Mutating a minibinder against ribosomal protein uL14m

The target was uL14m from Dictyostelium, a protein of the mitochondrial large ribosomal subunit. Its binding site lay across strands bearing hydrophobic side chains, bordered by lysine-rich loops.

Target sequence: MIIKGSNFSVMDNSGARKVQCIQTLEGKKPTSLLRVGDKIVVVIKKMEKRKGGKYKLKVKKSDVCYAVIVKSKQPVRRKSGIIVNAGENGVILLTKTKEPIGTRLTGVVFKEVQRTGLLKNVSISKYII

Starting binder, a helical design of 63 residues: SSMEAMIMLIPTLYEVAQGSEEKTEKEIDDNVAILAEANGMSFETVKRMYEILKRIYLIRKNQ

Folding the sequences together gives this model.
């Protein structure tokens, strides 16, 4: 169940590792169930641990960002009859203008997100399922 | 309501204030702008709330 206050793993190369939903954007009540493709407002709770040394991170801990839900533990039934769910809830981060902050995916994303058009500036490679 | 939105925003703004020492004013203003837009509030109102919460944070940190 995905609601306000839910935690998400980040599936792009923005530099964030975990974020928390603080608000929904599409007129849904705070207690409403959120689904793949929904846009939300998040706060960054954990950063990636890796060290690139000299390059600048695109985001910092405690930053507020827009995000879109790209995978969920909640089962999704597809027209083929296959039921798909993830082992964790995932998002990608968006700028204030609602464009992706990252340039590529680092984790799996449900194909339903492609219909949003949000991935056109992001390398999607083999991470779409 | 406007009051309800302001109350629900407080925990997030306090978190932004706690993280503000490592951020520029521009970065803080960007965060405030997103929260203001998402809640249908003016930038000035949310910024004023932030400044109050930052002051409270600094007082508690020094106790």
């Amino acid at each position: 169940m995905i609601i306000k206050g839910s935690n998400f793993s980040v599936m792009d190369n923005s530099g964030a590792r975990k974020v928390q939903c603080i608000q929904t954007l599409e007129g849904k009540k705070p207690t409403s169930l959120l689904r793949v493709g929904d846009k939300i407002v998040v706060v960054i709770k954990k950063m990636e641990k890796r060290k690139g040394g000299k390059y600048k991170l695109k985001v910092k801990k405690s930053d507020v960002c827009y995000a879109v839900i790209v995978k969920s533990k909640q089962p999704v039934r597809r027209k083929s009859g296959i039921i798909v769910n993830a082992g964790e809830n995932g998002v990608i981060l968006l700028t204030k203008t609602k464009e992706p902050i990252g340039t590529r995916l680092t984790g799996v994303v449900f194909k339903e997100v492609q219909r949003t058009g949000l991935l056109k500036n992001v390398s999607i490679s083999k991470y779409i399922i | 309501s406007s009051m309800e939105a302001m109350i629900m925003l407080i925990p997030t703004l306090y978190e932004v204030a706690q993280g503000s020492e490592e951020k520029t004013e521009k970065e803080i203003d960007d965060n405030v702008a997103i929260l203001a837009e998402a809640n249908g509030m003016s930038f000035e109102t949310v910024k004023r709330m932030y400044e109050i919460l930052k002051r409270i944070y600094l007082i508690r940190k020094n106790q």

Initially, binder helix 1 lay against target I22 and K45, the following loop met target K60 through D63, and helix 2 covered target V64 and Y66. All structures and binding changes here were computed, not measured. Each variant was made from, and compared with, the best design so far, called the reference. Residues belong to the binder unless marked as the target's.

1. A5D and V16I changed helix 1, where A5 had no steady target contact and V16 only grazed target S62 and V64. Predicted binding improved, and both mutations entered the reference. D5 made no contact, while I16 rested against target V64 and I34 gained target C65, although packing at target I22 and K45 was lost. Isoleucine's extra carbon may have helped it reach the hydrophobic surface, but neither mutation was tested alone.

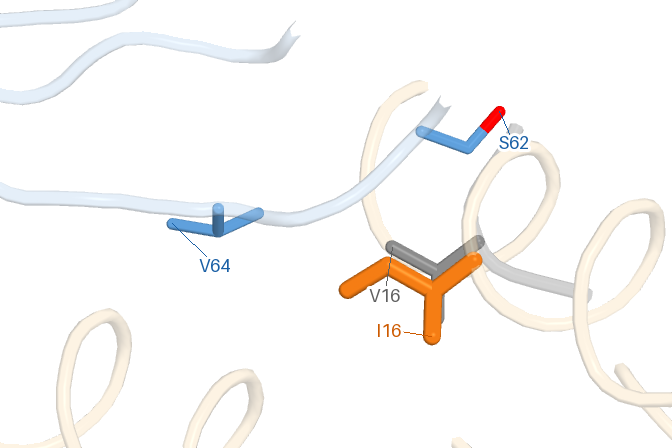
V16I beside target S62 and V64, with the old side chain gray, the new one orange and target residues blue. Only one of the repeated predictions is pictured each time, with dashes for its possible hydrogen bonds; the discussion ignores those that don't recur across predictions.

2. E15D and E27D shortened two acidic side chains. E15 had formed a salt bridge with target K45 and touched target S62, while E27 had both paired with and lain against target K60. The variant was predicted to bind worse and was dropped. Both aspartates kept their salt bridges but lost their packing, suggesting that glutamate's length mattered in at least one position.

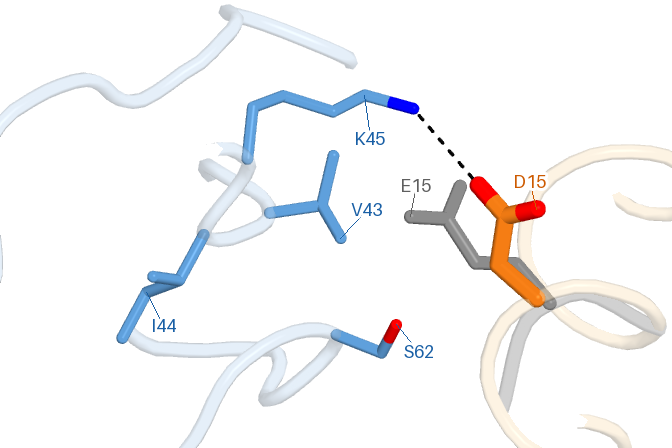
E15D with target V43, I44, K45 and S62.

3. G19H added a side chain in helix 1, where glycine had made no lasting contact. It was predicted to stabilize the complex and was carried forward. H19 settled against target S62, which also gained a hydrogen bond from K23, and M8 reached target K4. Packing by I16 and K23 was lost. Histidine probably filled unused space beside the target serine.

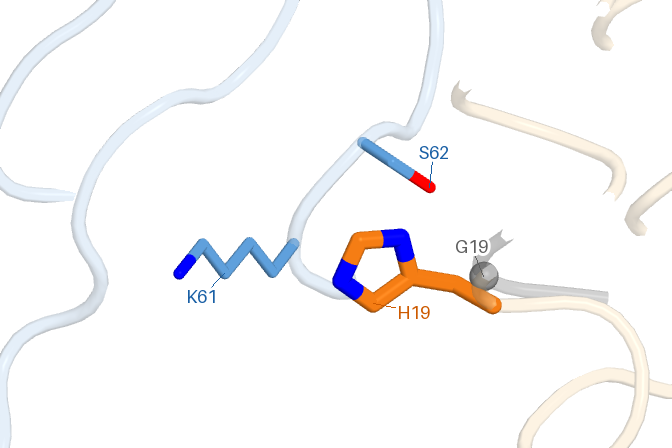
G19H near target K61 and S62.

4. N31Y and N39Q enlarged two helix 2 residues. N31 had touched target D63 and V64, hydrogen bonding to the latter's backbone, and N39 had bonded to target Q23. Predicted binding fell sharply, so the reference stayed. Y31 traded the backbone bond for one to target D63, while Q39 kept its bond and added packing. A rigid ring may have fitted poorly so close to the strand, though the pair left the cause uncertain.

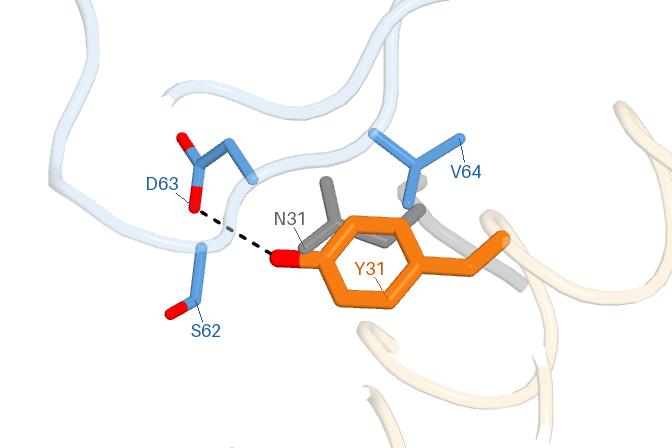
N31Y with target S62, D63 and V64.

5. E22D shortened a residue whose backbone hydrogen bonded to target K60, and V32F enlarged one in helix 2 with no steady target contact. Predicted binding was essentially unchanged, and the pair was not kept. D22 preserved the bond, plausibly because a backbone interaction depends little on side chain length. F32 stayed off the target.

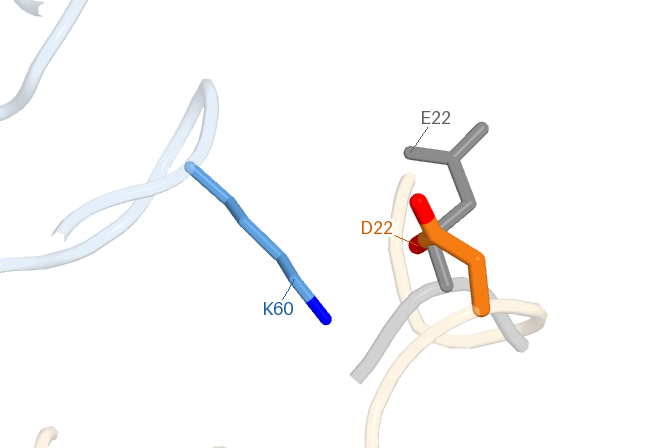
E22D beside target K60.

6. S20Y in helix 1 and I59E in helix 3 replaced residues outside the interface. The variant was predicted to bind about as well as the reference, which was retained. Neither the ring nor the new charge found a target partner, which probably explained the indifference.

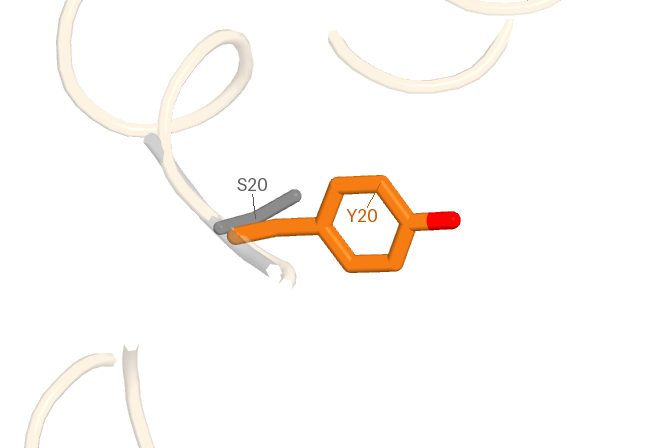
S20Y, with no target residue close enough to draw.

7. E22D was next made alone, at the helix 1 position whose backbone met target K60. Again predicted binding held level, and the reference stood. The bond persisted, supporting the inference that either acidic side chain served here.

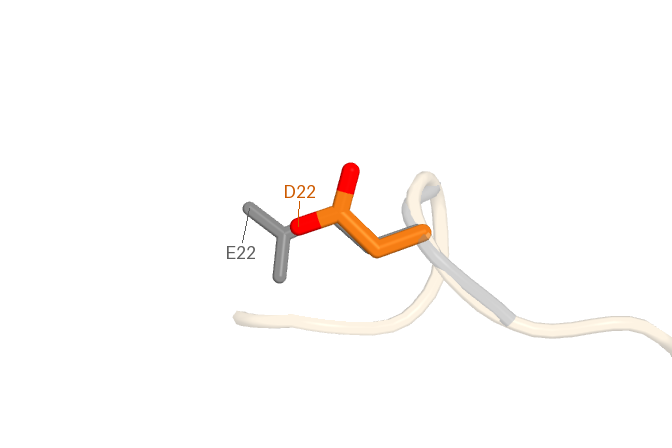
E22D, shown without target residues.

8. T45V and I59E altered helix 3, where neither original residue engaged the target. The pair was predicted neither to stabilize nor to destabilize the complex appreciably, and was set aside. The replacements made no contacts either, so polarity at these positions seemed to matter little.

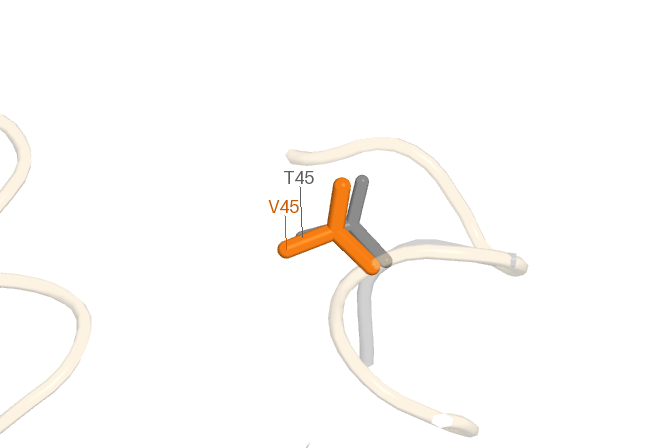
T45V, with no target residue in drawing range.

9. E27A removed the helix 2 glutamate that lay along target K60 and formed a salt bridge with it. Predicted binding stayed about the same, and the reference kept E27. Alanine lost both interactions, while K23 gained packing against target S62. Salt bridges often yield little net benefit because water competes for the charges. In hindsight, E15D became the likelier cause of the loss in variant 2.

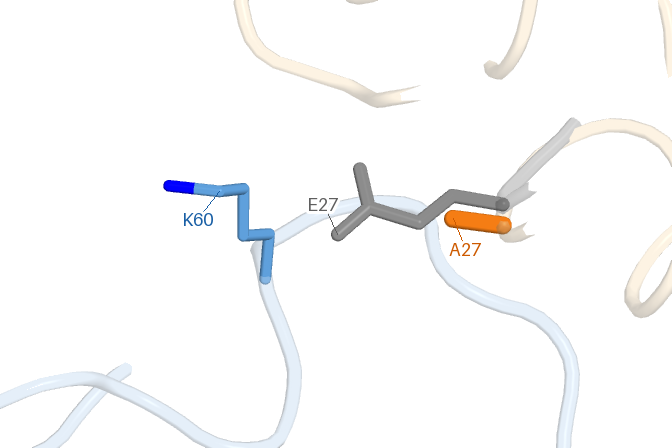
E27A near target K60.

10. A33D put an acid on helix 2, where alanine had no regular target partner. There was no clear change in predicted binding, and the mutation was not adopted. D33 did lean on target K96 and form a salt bridge, while M8 lost target K4. The cost of stripping water from the charges may have offset their attraction.

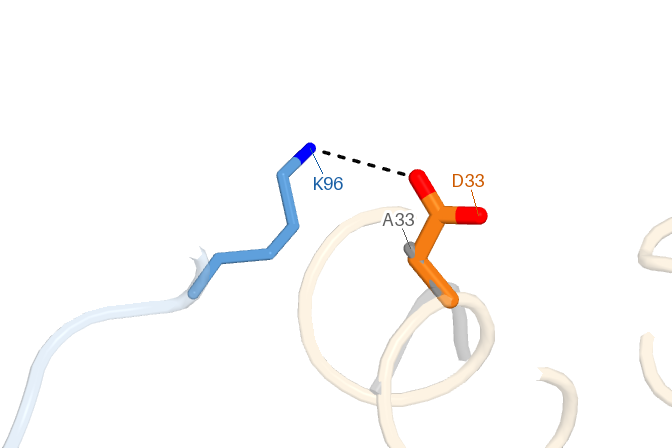
A33D beside target K96.

11. R48E reversed a helix 3 charge that had no steady contact with the target. Predicted binding was much the same, leaving the reference in place. A38 gained packing against target Q23, but E48 itself found no partner and was presumably too far from the target's lysines to help.

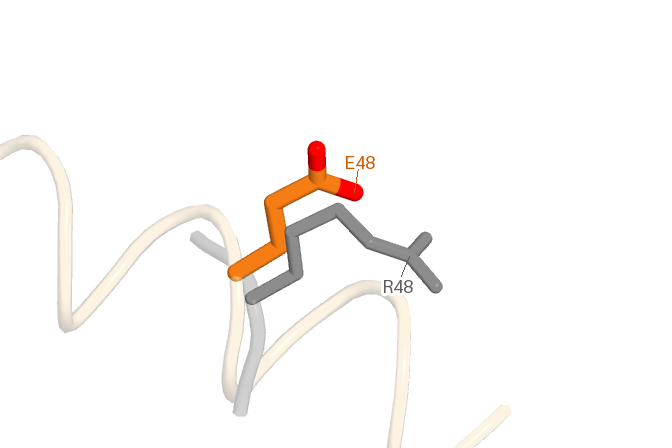
R48E, with no target residue near enough to show.

12. I52V trimmed another helix 3 residue outside the interface. The variant was predicted to bind comparably and was not kept. Valine also made no target contact, and the binder apparently tolerated the loss of one carbon.

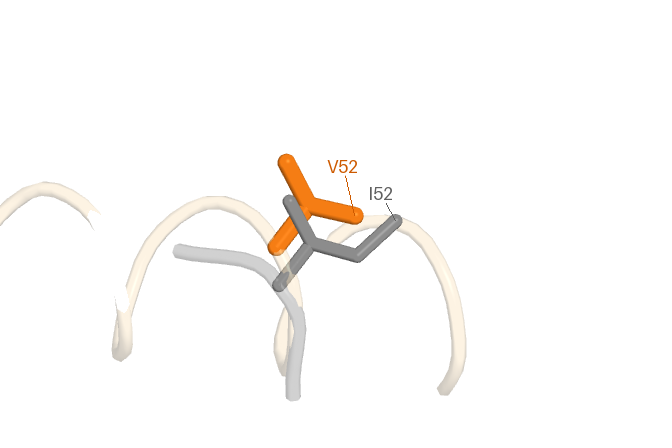
I52V, drawn without target residues.

13. P11K in helix 1 was combined with V32F in helix 2, and neither old residue had steadily touched the target. This variant was predicted to bind better and became the reference. The new side chains made no target contact, so direct interactions did not explain the result. Elsewhere, M8, H19 and K23 gained packing against target I22, K61 and K60, respectively, while E27 and N31 lost some. Replacing proline may have let helix 1 sit more favorably. The neutral result with V32F in variant 5 fitted that reading, but P11K was never isolated.

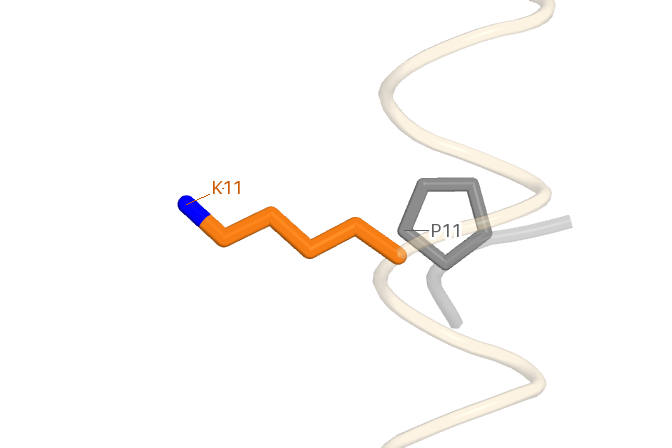
P11K, with no target residue close enough to appear.

14. N31W replaced the asparagine that touched target V64 and hydrogen bonded to its backbone. It was predicted to destabilize the complex greatly and was discarded. W31 kept both interactions and added packing against target D63, but H19 and K23 lost contacts along target K60 through S62. As with tyrosine, a bulky ring probably crowded this part of the interface.

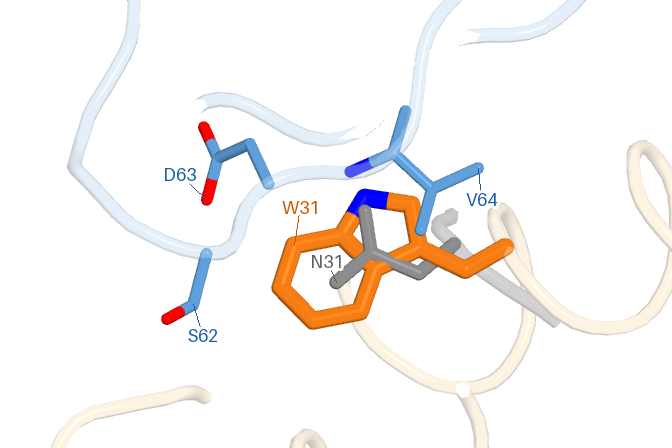
N31W against target S62, D63 and V64.

15. K23L and N31H changed the loop and helix 2. K23 had lain against target K60, hydrogen bonded to target S62 and the target K61 backbone, and formed a salt bridge with target D63. N31 had bonded to the target V64 backbone. Predicted binding was greatly reduced, and the reference remained. L23 only brushed target K60 and D63, whereas H31 kept the backbone bond. Losing lysine's polar network, placing another ring at position 31, or both could have been responsible.

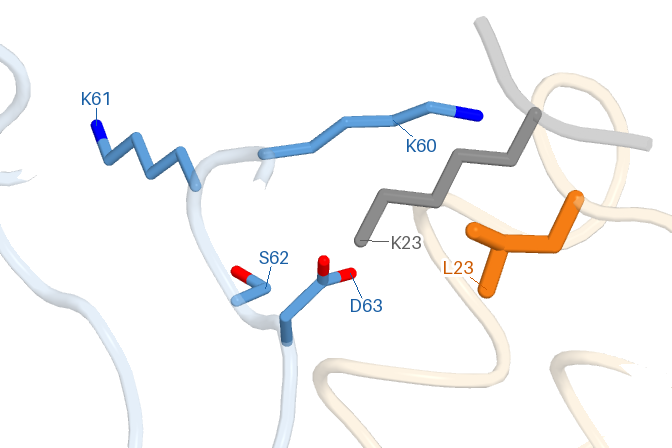
K23L with target K60, K61, S62 and D63.

16. T12Y and H19Q altered helix 1, where T12 had touched target I22 and H19 had rested on target K61 and S62. The variant was predicted to bind far worse and was dropped. Y12 reached target V43, V64 and the S62 backbone instead, while Q19 exchanged packing for a hydrogen bond to target S62. E22 and K23 lost their hold on target K60. Tyrosine may have displaced the helix, or histidine's packing may have been missed; the effects were not separated.

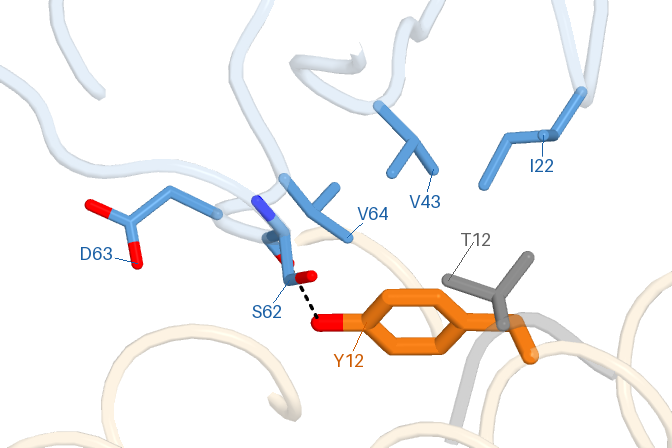
T12Y among target I22, V43, S62, D63 and V64.

17. D30N and N31M changed neighbors in helix 2. D30 had packed and formed a salt bridge with target K96, and N31 had touched target V64 and bonded to its backbone. Predicted binding was about unchanged, so neither was adopted. N30 still touched the lysine, now with a hydrogen bond, and M31 lay against target D63 and V64 without the backbone bond. That bond therefore looked dispensable, and flexible methionine seemed to fit where rings had not.

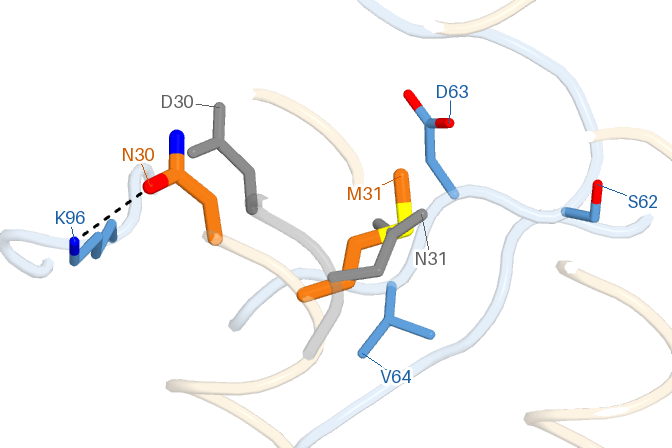
N31M and D30N with target S62, D63, V64 and K96.

The best design was variant 13, carrying A5D, P11K, V16I, G19H and V32F. It was predicted to bind far better than the start, and its interface was modelled with confidence.

Final sequence: SSMEDMIMLIKTLYEIAQHSEEKTEKEIDDNFAILAEANGMSFETVKRMYEILKRIYLIRKNQ

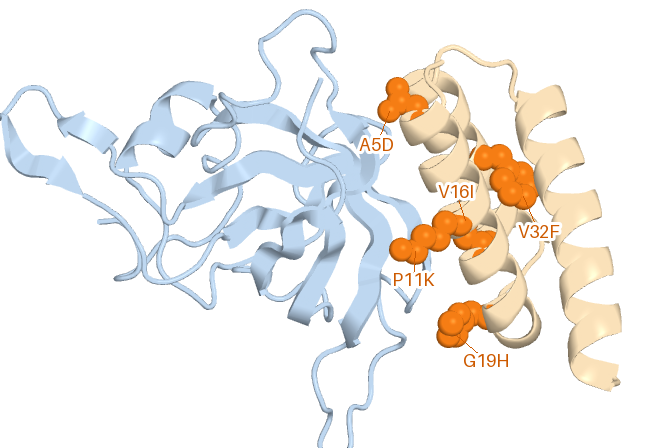
The final complex, with the target pale blue, the binder pale orange and side chains that differ from the start as orange spheres.

The predictions favored a hydrophobic center with a polar rim. I34 and L35 covered target V64, with I34 extending to target V41, C65 and Y66. M8 and T12 met target I22, A38 met target Q23, and E37 engaged target Y66 and K98. Of these binder residues only T12 was varied, so their roles rested mainly on the modelled structure. Along target K60 through D63, the favored residues were histidine at position 19, supported by a single mutation, and lysine at 23. The case for that lysine came from paired mutations, as did those for glutamate at 15 facing target K45, isoleucine at 16 and replacing proline at 11.

The predictions also favored a slim or flexible side chain at position 31, either asparagine or methionine. They were largely indifferent to salt bridges from positions 27, 30 and 33, and to the helix 3 mutations tried. They argued against rings at 31, against shortening E15 and E27 together, and against combining a bulky residue at 12 with the loss of H19.